# Shaping an antibody against a HicA family toxin

The starting design is an antibody Fv whose loops sit across the helices of a type II toxin-antitoxin system HicA family toxin from a Chloroflexota bacterium. Every structure and binding effect here is a computed estimate, presumably reasonable but never measured.

Target: MTLRSRYQRTLERIFARPTASDIRWAEVISLMRALDVEISEGSGSRVRFRRDTISAIVHRRHPRPVLSQPAVRTVANFFNDIGVSP

Starting design: VH: QVQLQESGPGLVKPSETLSVTCTVSGGSYSRGIIIYGWIRQPPGKGLEWIGSIDSNGHTSYNPSLKSRVTISVDTSKNQFSLKLSSVTAADTAVYYCARSTLKYDRRTRRFDGIYFQHWGQGTLVTVSS VL: DIQMTQSPSTLSASVGDSVTITCRASQSISNFLAWYQQKPGKAPKLLIYKASTLQSGVPSRFSGSGSGTEFTLTISSLQPDDFATYYCQQDSSDYITFGQGTKLEIK

Predicted complex (target, then binder):
């Protein structure tokens, strides 16, 4: 499988039902950069994603490398709001 | 302004491991997912893709070489490396490192292909006793 | 396994000619195809990606077309700088492959 296909699968899995439990934080950050999304870190565990007037806040669970299922759904909703879906 | 430079020994003995390192400079910020690749070219012959790696360490290898190839990344040094084990004279080639930026296309709802926009100058590695 | 076959292997032409190089895939690759130019002793240079999109800084006399299994690179009004070897490359599904190359020589 090519790396293009890997990231395409990761995008699809973010929208999957039931909600995926193995989405890695590093891959989400890579996707956000690919989508021209502004990433800023707030106090505590909060990470803000923003594009234009649309934003979302996701809590990062250090040192865990994967997102919680609620965080995956928040990212999926954010992608939908900025016009990104598989 | 992205620059890639290969380095490593130019001569490797048969049965040993070929090792080349690519140092990346310039282009500190990039839109898209950054993909690094290794491509080789035997003298007078065509291009052969060896494998690719992203900044997170995910790899994809040419199936004909997969059993002998390891590609790794060290983001702290802005370097990625190729190791090819058990070499023979058939592995004599110019080894290129290259870089692609994988982009998402909202129209097709797919990532575009991996296409290498930036290449190092290449380094000849000769396998000889 | 997606095999990329270029034709012709060698092409002779004169300055001012227009030439076409063909790349055929063993199965559909949609538009996931690139063209590269390589001169002796130098690294390849990306000319065209997504089958038909011209890379920035590449002269407009270069054009690409095709989708699925058959692709062409056309060079109109050949210049001395265009005599080189050309490679196609795919990234559709399993792994990246290059065509075997087409050498464009001065007649």
């Amino acid at each position: 499988m090519t790396l293009r296909s890997r990231y395409q699968r990761t995008l699809e899995r973010i929208f999957a039902r039931p909600t995926a439990s193995d989405i890695r934080w590093a891959e989400v950050i890579s996707l956000m950069r690919a989508l021209d999304v502004e990433i800023s870190e707030g106090s505590g565990s909060r990470v803000r994603f923003r594009r234009d007037t649309i934003s979302a806040i996701v809590h990062r669970r250090h040192p865990r490398p994967v997102l919680s299922q609620p965080a995956v759904r928040t990212v999926a909703n954010f992608f939908n709001d900025i016009g990104v879906s598989p | 302004q992205v620059q890639l430079q290969e380095s490593g020994p130019g001569l490797v003995k048969p049965s040993e491991t070929l090792s080349v390192t690519c140092t990346v400079s310039g282009g500190s910020y990039s839109r898209g997912i950054i993909i690094y690749g290794w491509i080789r070219q035997p003298p007078g012959k065509g291009l052969e893709w060896i494998g690719s790696i992203d900044s997170n360490g995910h790899t994809s290898y040419n199936p004909s070489l997969k059993s002998r190839v390891t590609i790794s990344v060290d983001t702290s040094k802005n370097q990625f490396s190729l190791k090819l084990s058990s070499v023979t004279a058939a592995d004599t080639a110019v080894y290129y490192c290259a870089r692609s930026t994988l982009k998402y296309d909202r129209r097709t709802r797919r990532f575009d292909g991996i296409y290498f926009q930036h290449w190092g100058q290449g380094t000849l590695v000769t396998v000889s006793s | 396994d997606i095999q990329m076959t270029q034709s012709p292997s060698t092409l002779s032409a004169s300055v001012g000619d227009s030439v076409t190089i063909t790349c055929r895939a063993s199965q559909s690759i949609s538009n996931f195809l690139a063209w590269y130019q390589q001169k002796p002793g130098k690294a390849p240079k990306l000319l065209i990606y997504k089958a038909s999109t011209l890379q920035s800084g590449v002269p407009s006399r270069f054009s690409g077309s095709g989708s699925g299994t058959e692709f062409t690179l056309t060079i109109s009004s050949l210049q001395p700088d265009d005599f080189a070897t050309y490679y196609c490359q795919q990234d559709s599904s399993d792994y990246i492959t290059f065509g075997q190359g087409t050498k464009l020589e001065i007649k």

Numbering runs sequentially along each chain. Heavy-chain CDR-H3 lays aromatic side chains against the target's helices, while CDR-H1 and CDR-H2 gather around target Y7 and S30. Light-chain residues hold the target's N-terminus, from M1 to R4.

## The central and outer loops

Problem: What does heavy-chain F111H do in CDR-H3?

Solution: The variant is expected to be a far weaker binder than the start, which remains the current lead. Phenylalanine rests against target Y7, Q8 and L31; with histidine, no reliable pose emerges. This patch probably needs a hydrophobic ring.

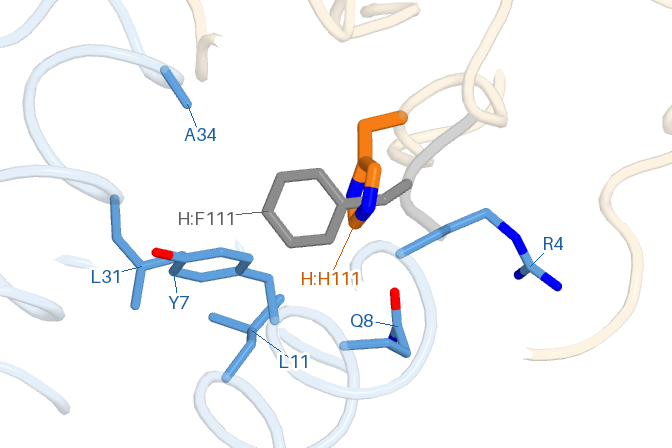
Heavy-chain F111H is overlaid on the earlier pose, with the old side chain gray, the new one orange, and target residues including Y7, Q8 and L31 blue. Only one of the repeated predictions is pictured each time, with dashes for its possible hydrogen bonds; the discussion ignores those that don't recur across predictions.

Problem: How does heavy-chain R31S fare in CDR-H1?

Solution: It is expected to be a stronger binder and becomes the current lead. A salt bridge to target D36 becomes a hydrogen bond, and heavy-chain R109 gains one to target S85. These contacts do not clearly explain the gain.

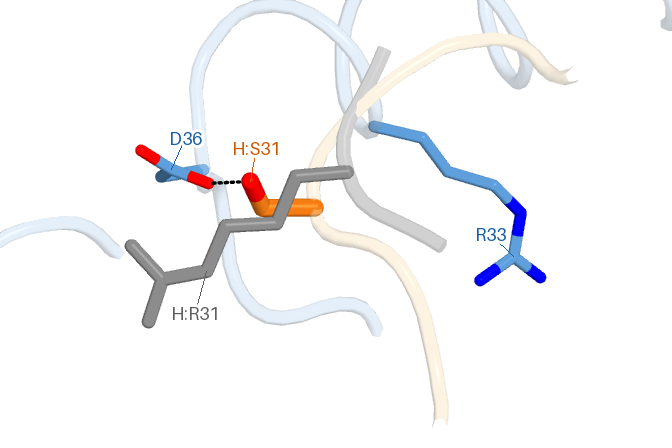
Heavy-chain R31S is shown with target R33 and D36.

Problem: What follows from heavy-chain I114V in CDR-H3?

Solution: Predicted binding is about the same, so isoleucine stays. The shorter valine gives up packing against target L3 and only grazes R4, suggesting that this packing is dispensable.

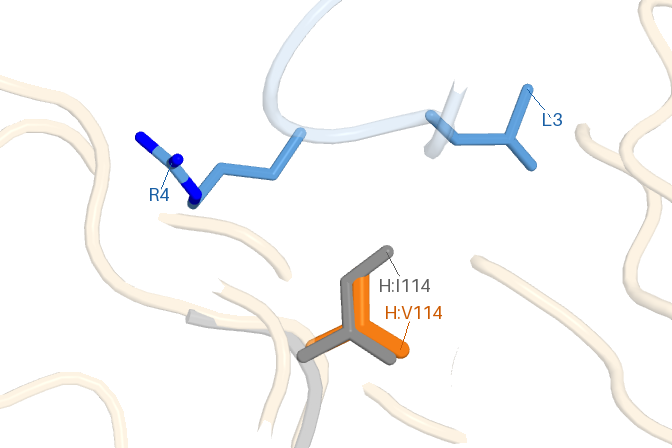
Heavy-chain I114V is shown with target L3 and R4.

Problem: What about heavy-chain Y29K in CDR-H1 with T59R in CDR-H2?

Solution: Little change in binding is expected, and neither is kept. Heavy-chain position 29 makes no lasting contact with either residue, and position 59 still only brushes target L3.

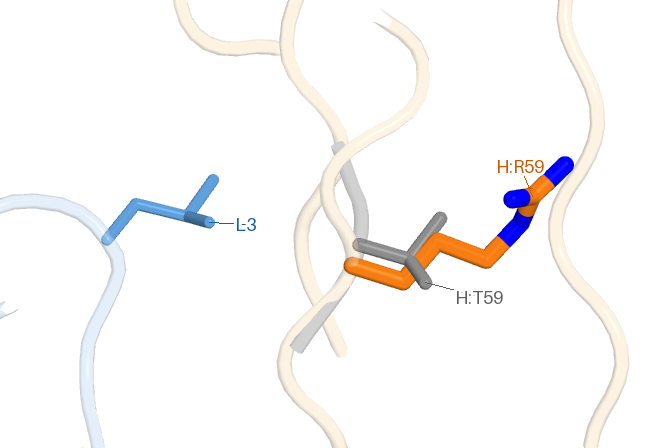
Heavy-chain T59R appears beside target L3.

Problem: How do heavy-chain I35M in CDR-H1 and R109L in CDR-H3 fare?

Solution: This variant is expected to be a weaker binder and is dropped. Methionine still meets target L3, but leucine cannot make arginine's hydrogen bond to S85. CDR-H2 also loses bonds to target S30 and E27. Either mutation could be responsible.

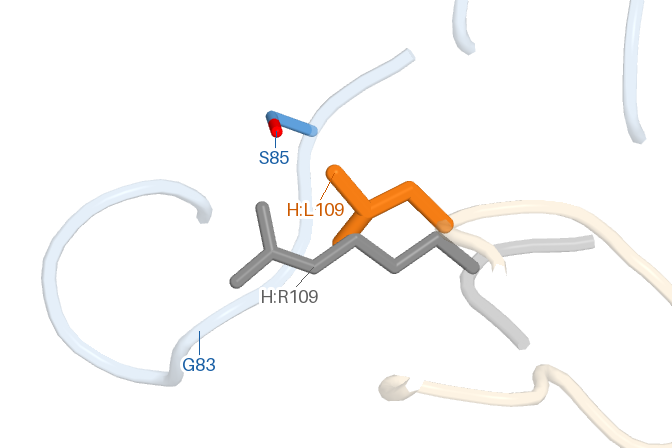
Heavy-chain R109L appears with target G83 and S85.

## The light-chain contacts and CDR-H1

Problem: What do light-chain D94S and Y95E do in CDR-L3?

Solution: A comparable binder is expected, so the current lead stands. Serine keeps the backbone bond to target M1, while light-chain S93 takes over the one to target T2. Light-chain position 95 remains peripheral. Backbone pairing plausibly tolerates different side chains.

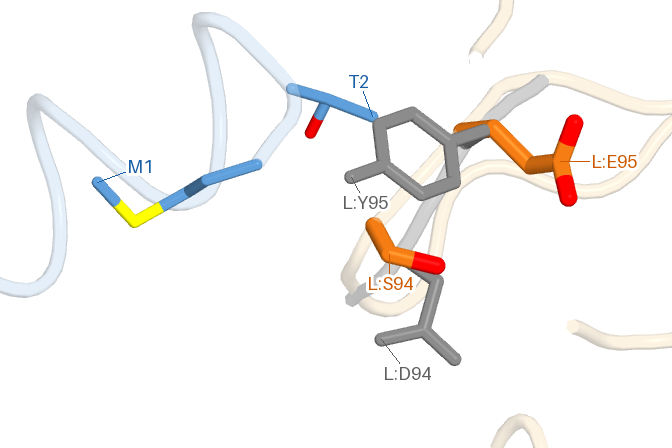
Light-chain D94S and Y95E are shown with target M1 and T2.

Problem: What happens with heavy-chain I33W in CDR-H1 and light-chain D91E in CDR-L3?

Solution: Together they are expected to give a weaker binder, and both are discarded. Glutamate preserves the salt bridge to target R4. Tryptophan trades target S30 for R33, and CDR-H2 loses hydrogen bonds to target Y7 and E27. Crowding by the ring is possible, though neither mutation is tested alone.

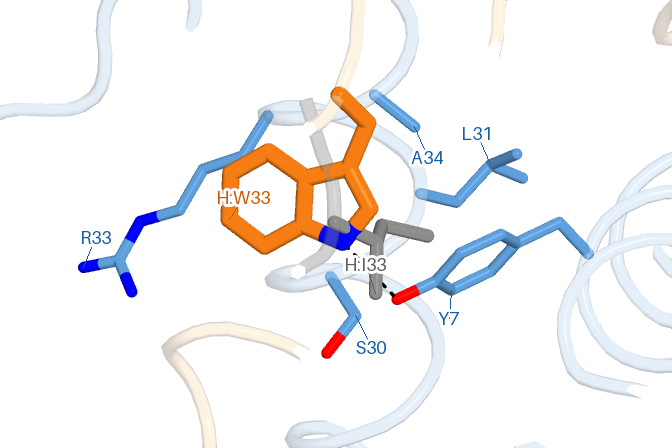
Heavy-chain I33W appears among target Y7, S30, R33 and A34.

Problem: How does heavy-chain S31R fare with light-chain F32Y in CDR-L1?

Solution: Expected binding stays level, and neither is adopted. Tyrosine adds a hydrogen bond to target R4, while the restored arginine only skims R33 and D36, losing serine's bond. The effects may offset each other.

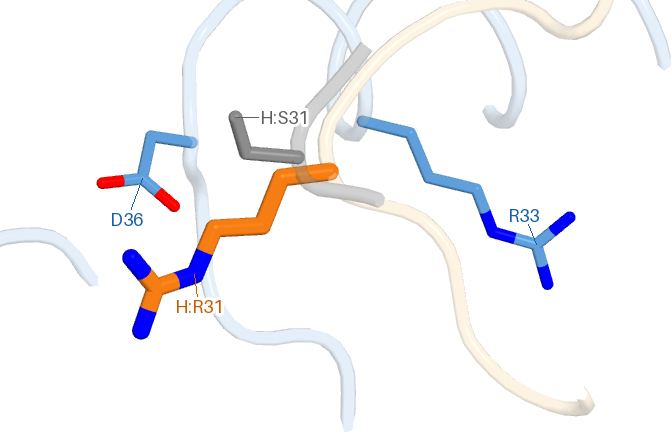
Heavy-chain S31R is shown with target R33 and D36.

Problem: What does heavy-chain Y29P do?

Solution: The variant is expected to be a similar binder and is set aside. Neither residue steadily touches the target, and losing the bond from heavy-chain S31 to target D36 apparently costs little.

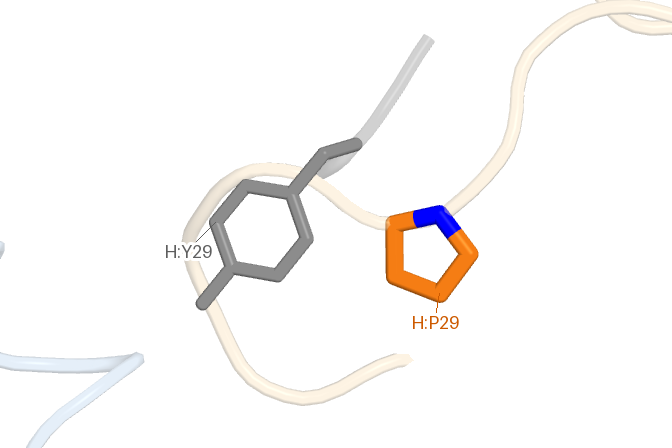
Heavy-chain Y29P is shown with the old binder overlaid on the new pose.

## CDR-H2 and the helical face

Problem: What comes of heavy-chain D54M in CDR-H2 with light-chain Y95R?

Solution: A far weaker binder is expected, and the current lead stays. Aspartate hydrogen-bonds to target Y7, whereas the light-chain tyrosine hardly reaches target T2. Losing the aspartate may matter more, but the variant cannot be placed reliably.

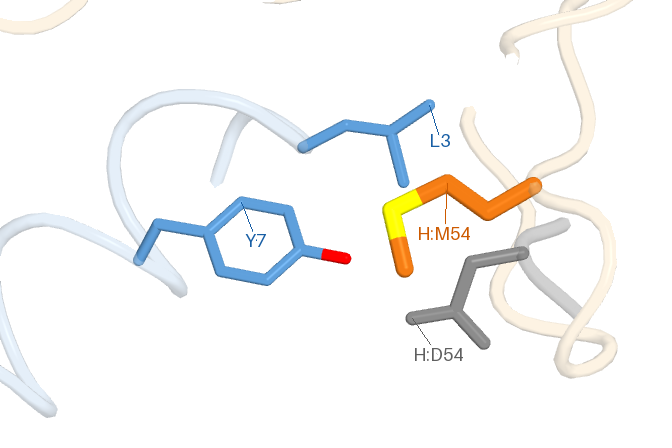
Heavy-chain D54M appears with target L3 and Y7.

Problem: And heavy-chain D54Y with I114Y?

Solution: This pair is expected to be a much weaker binder too, and is dropped. Heavy-chain Y54 leans on target L3 instead of bonding to Y7, while heavy-chain positions 35 and 114 lose their packing on target L3. The rings may be too bulky.

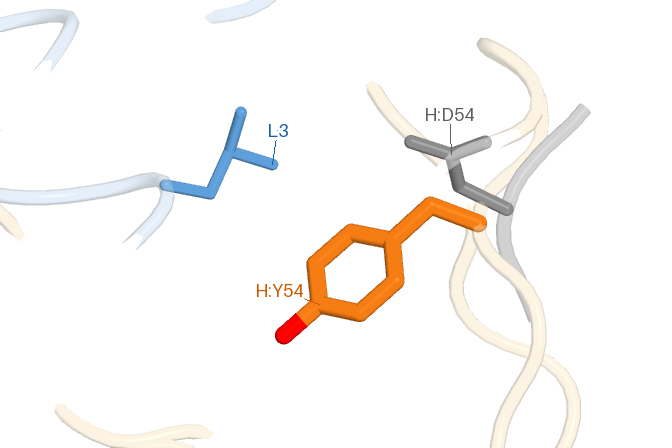
Heavy-chain D54Y is shown near target L3, with the old binder overlaid on the new pose.

Problem: How do heavy-chain H58D in CDR-H2 and I114T fare?

Solution: Predicted binding hardly moves, so neither is kept. Aspartate gives up histidine's packing on target R6 and its bond to E27, and threonine only brushes target R4. New packing elsewhere, including heavy-chain N56 against target S30, may compensate.

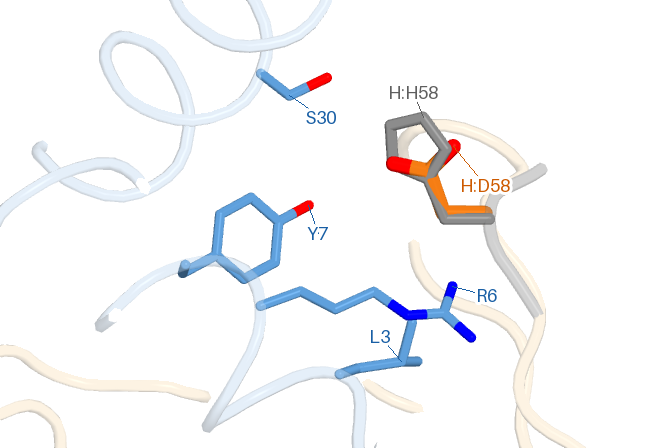
Heavy-chain H58D is shown near target L3, R6, Y7 and S30, with the old binder overlaid on the new pose.

Problem: What about heavy-chain I33S with H58I?

Solution: The result is expected to be a stronger binder and becomes the current lead. Serine adds a hydrogen bond to target Y7. Isoleucine gives up the bond to target E27 but nestles against L3, R6, A26 and E27, and heavy-chain D54 gains a bond to target S30. A closer fit seems likely, though neither mutation can be credited alone.

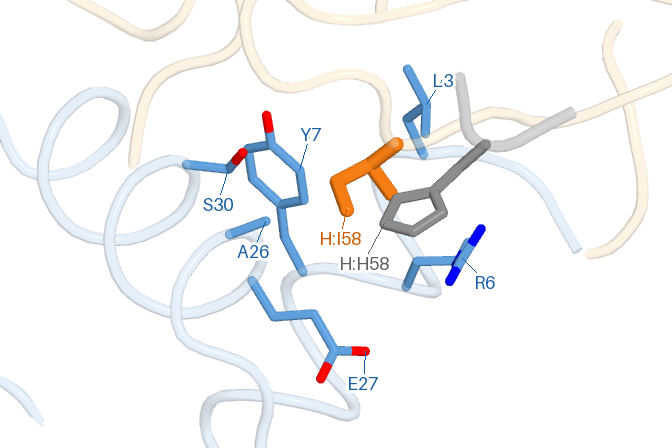
Heavy-chain H58I appears among target L3, R6, A26 and E27.

Problem: What does heavy-chain I58R do?

Solution: It is expected to be a far weaker binder, so isoleucine stays. Arginine forms a salt bridge with target E27 but forfeits the broad packing, and heavy-chain D54 loses its bond to target S30. The charge pair apparently cannot replace that fit.

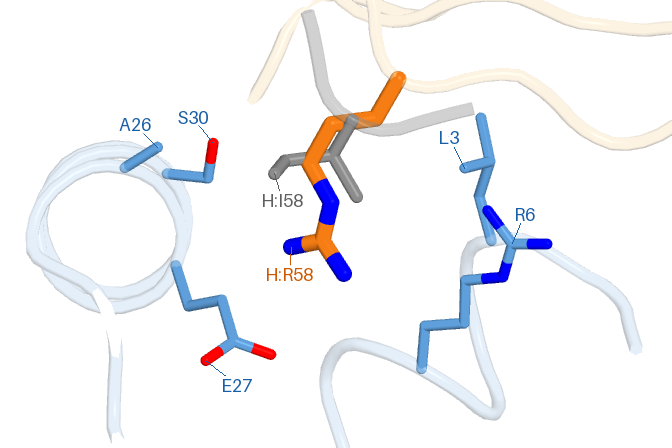
Heavy-chain I58R is shown with target L3, R6, A26 and E27.

Problem: How does heavy-chain D54W fare?

Solution: A much weaker binder is expected, and the mutation is rejected. Aspartate bonds to target Y7 and S30, while tryptophan yields no dependable pose. Together with the methionine and tyrosine variants, this suggests a need for a small polar residue.

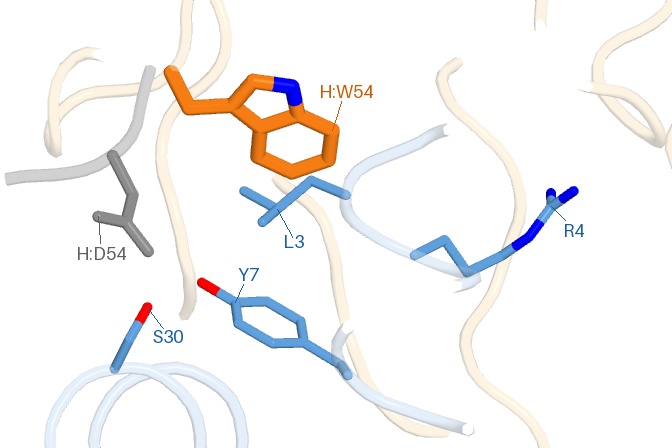
Heavy-chain D54W appears with target L3, R4, Y7 and S30.

Problem: What follows from heavy-chain I58D?

Solution: The variant is expected to be a weaker binder, leaving the current lead in place. A hydrogen bond to target S30 replaces the packing across L3, R6, A26 and E27. Aspartate was tolerated earlier in place of histidine, perhaps because there was less packing to lose.

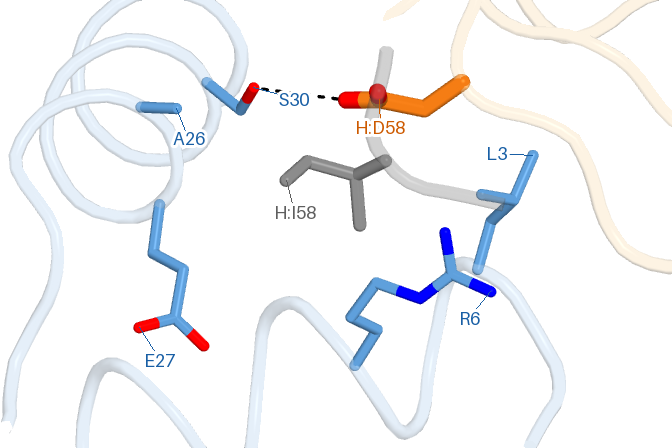
Heavy-chain I58D is shown with target L3, R6, E27 and S30.

## The rim near target R33 and R51

Problem: What do heavy-chain S55Q in CDR-H2 and R106L in CDR-H3 do?

Solution: This variant is expected to be a stronger binder and takes over as the current lead. Glutamine keeps the hydrogen bond to target R33 and adds packing against it. Leucine loses a bond to the backbone of target I82 but removes a positive charge beside R51. Added packing, reduced repulsion or both may help.

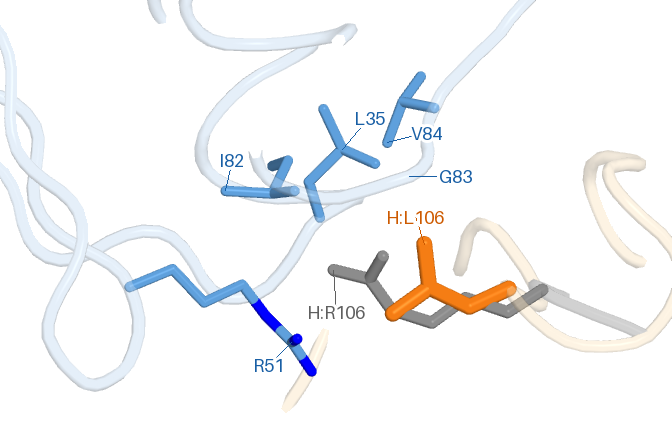
Heavy-chain R106L appears near target R51, I82, G83 and V84.

Problem: What happens with heavy-chain G32Q in CDR-H1?

Solution: A weaker binder is expected, so glycine stays. Its backbone bond to target D36 disappears, and glutamine only grazes R33 and D36. Light-chain D91 also loses its salt bridge to target R4. Glycine may allow a loop shape that glutamine disfavors.

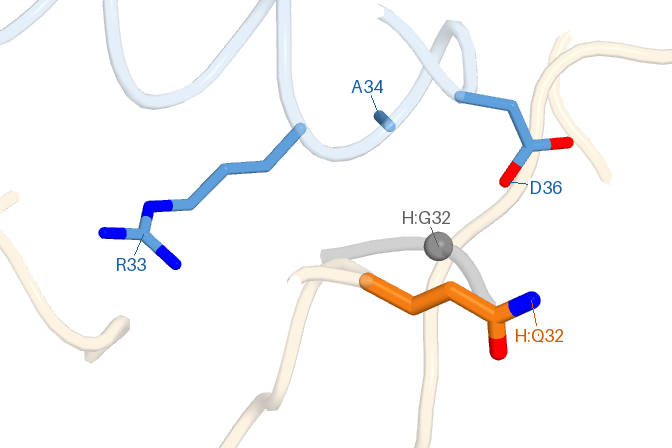
Heavy-chain G32Q is shown with target R33, A34 and D36.

## The whole interface

The best design carries heavy-chain R31S, I33S, S55Q, H58I and R106L. It is expected to be a far stronger binder than the start, and its interface is modelled with confidence.

Final design: VH: QVQLQESGPGLVKPSETLSVTCTVSGGSYSSGSIIYGWIRQPPGKGLEWIGSIDQNGITSYNPSLKSRVTISVDTSKNQFSLKLSSVTAADTAVYYCARSTLKYDLRTRRFDGIYFQHWGQGTLVTVSS VL: DIQMTQSPSTLSASVGDSVTITCRASQSISNFLAWYQQKPGKAPKLLIYKASTLQSGVPSRFSGSGSGTEFTLTISSLQPDDFATYYCQQDSSDYITFGQGTKLEIK

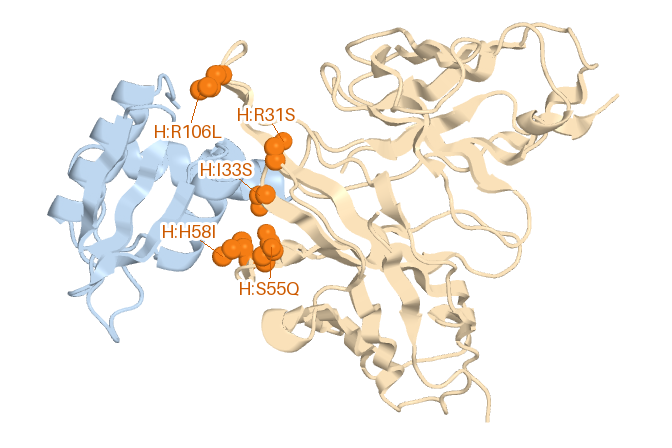
The final complex shows the target in pale blue and the binder in pale orange, with changed side chains as orange spheres.

The predictions favor a hydrophobic ring at heavy-chain 111 against target Y7 and L31, and aliphatic packing at heavy-chain 58 against target L3 and A26. Around target Y7, they favor small hydrogen-bonding residues: heavy-chain D54 and, less certainly, S33. Light-chain D91 supplies an acid for target R4, while the CDR-L3 backbone pairs with the target's N-terminus.

At the rim, they favor heavy-chain G32, along with the combination of glutamine at 55 and an uncharged residue at 106. Heavy-chain 29 appears tolerant, and 114 accepts smaller side chains. They disfavor bulk at heavy-chain 54, histidine at 111, and trading the isoleucine at 58 for a charge.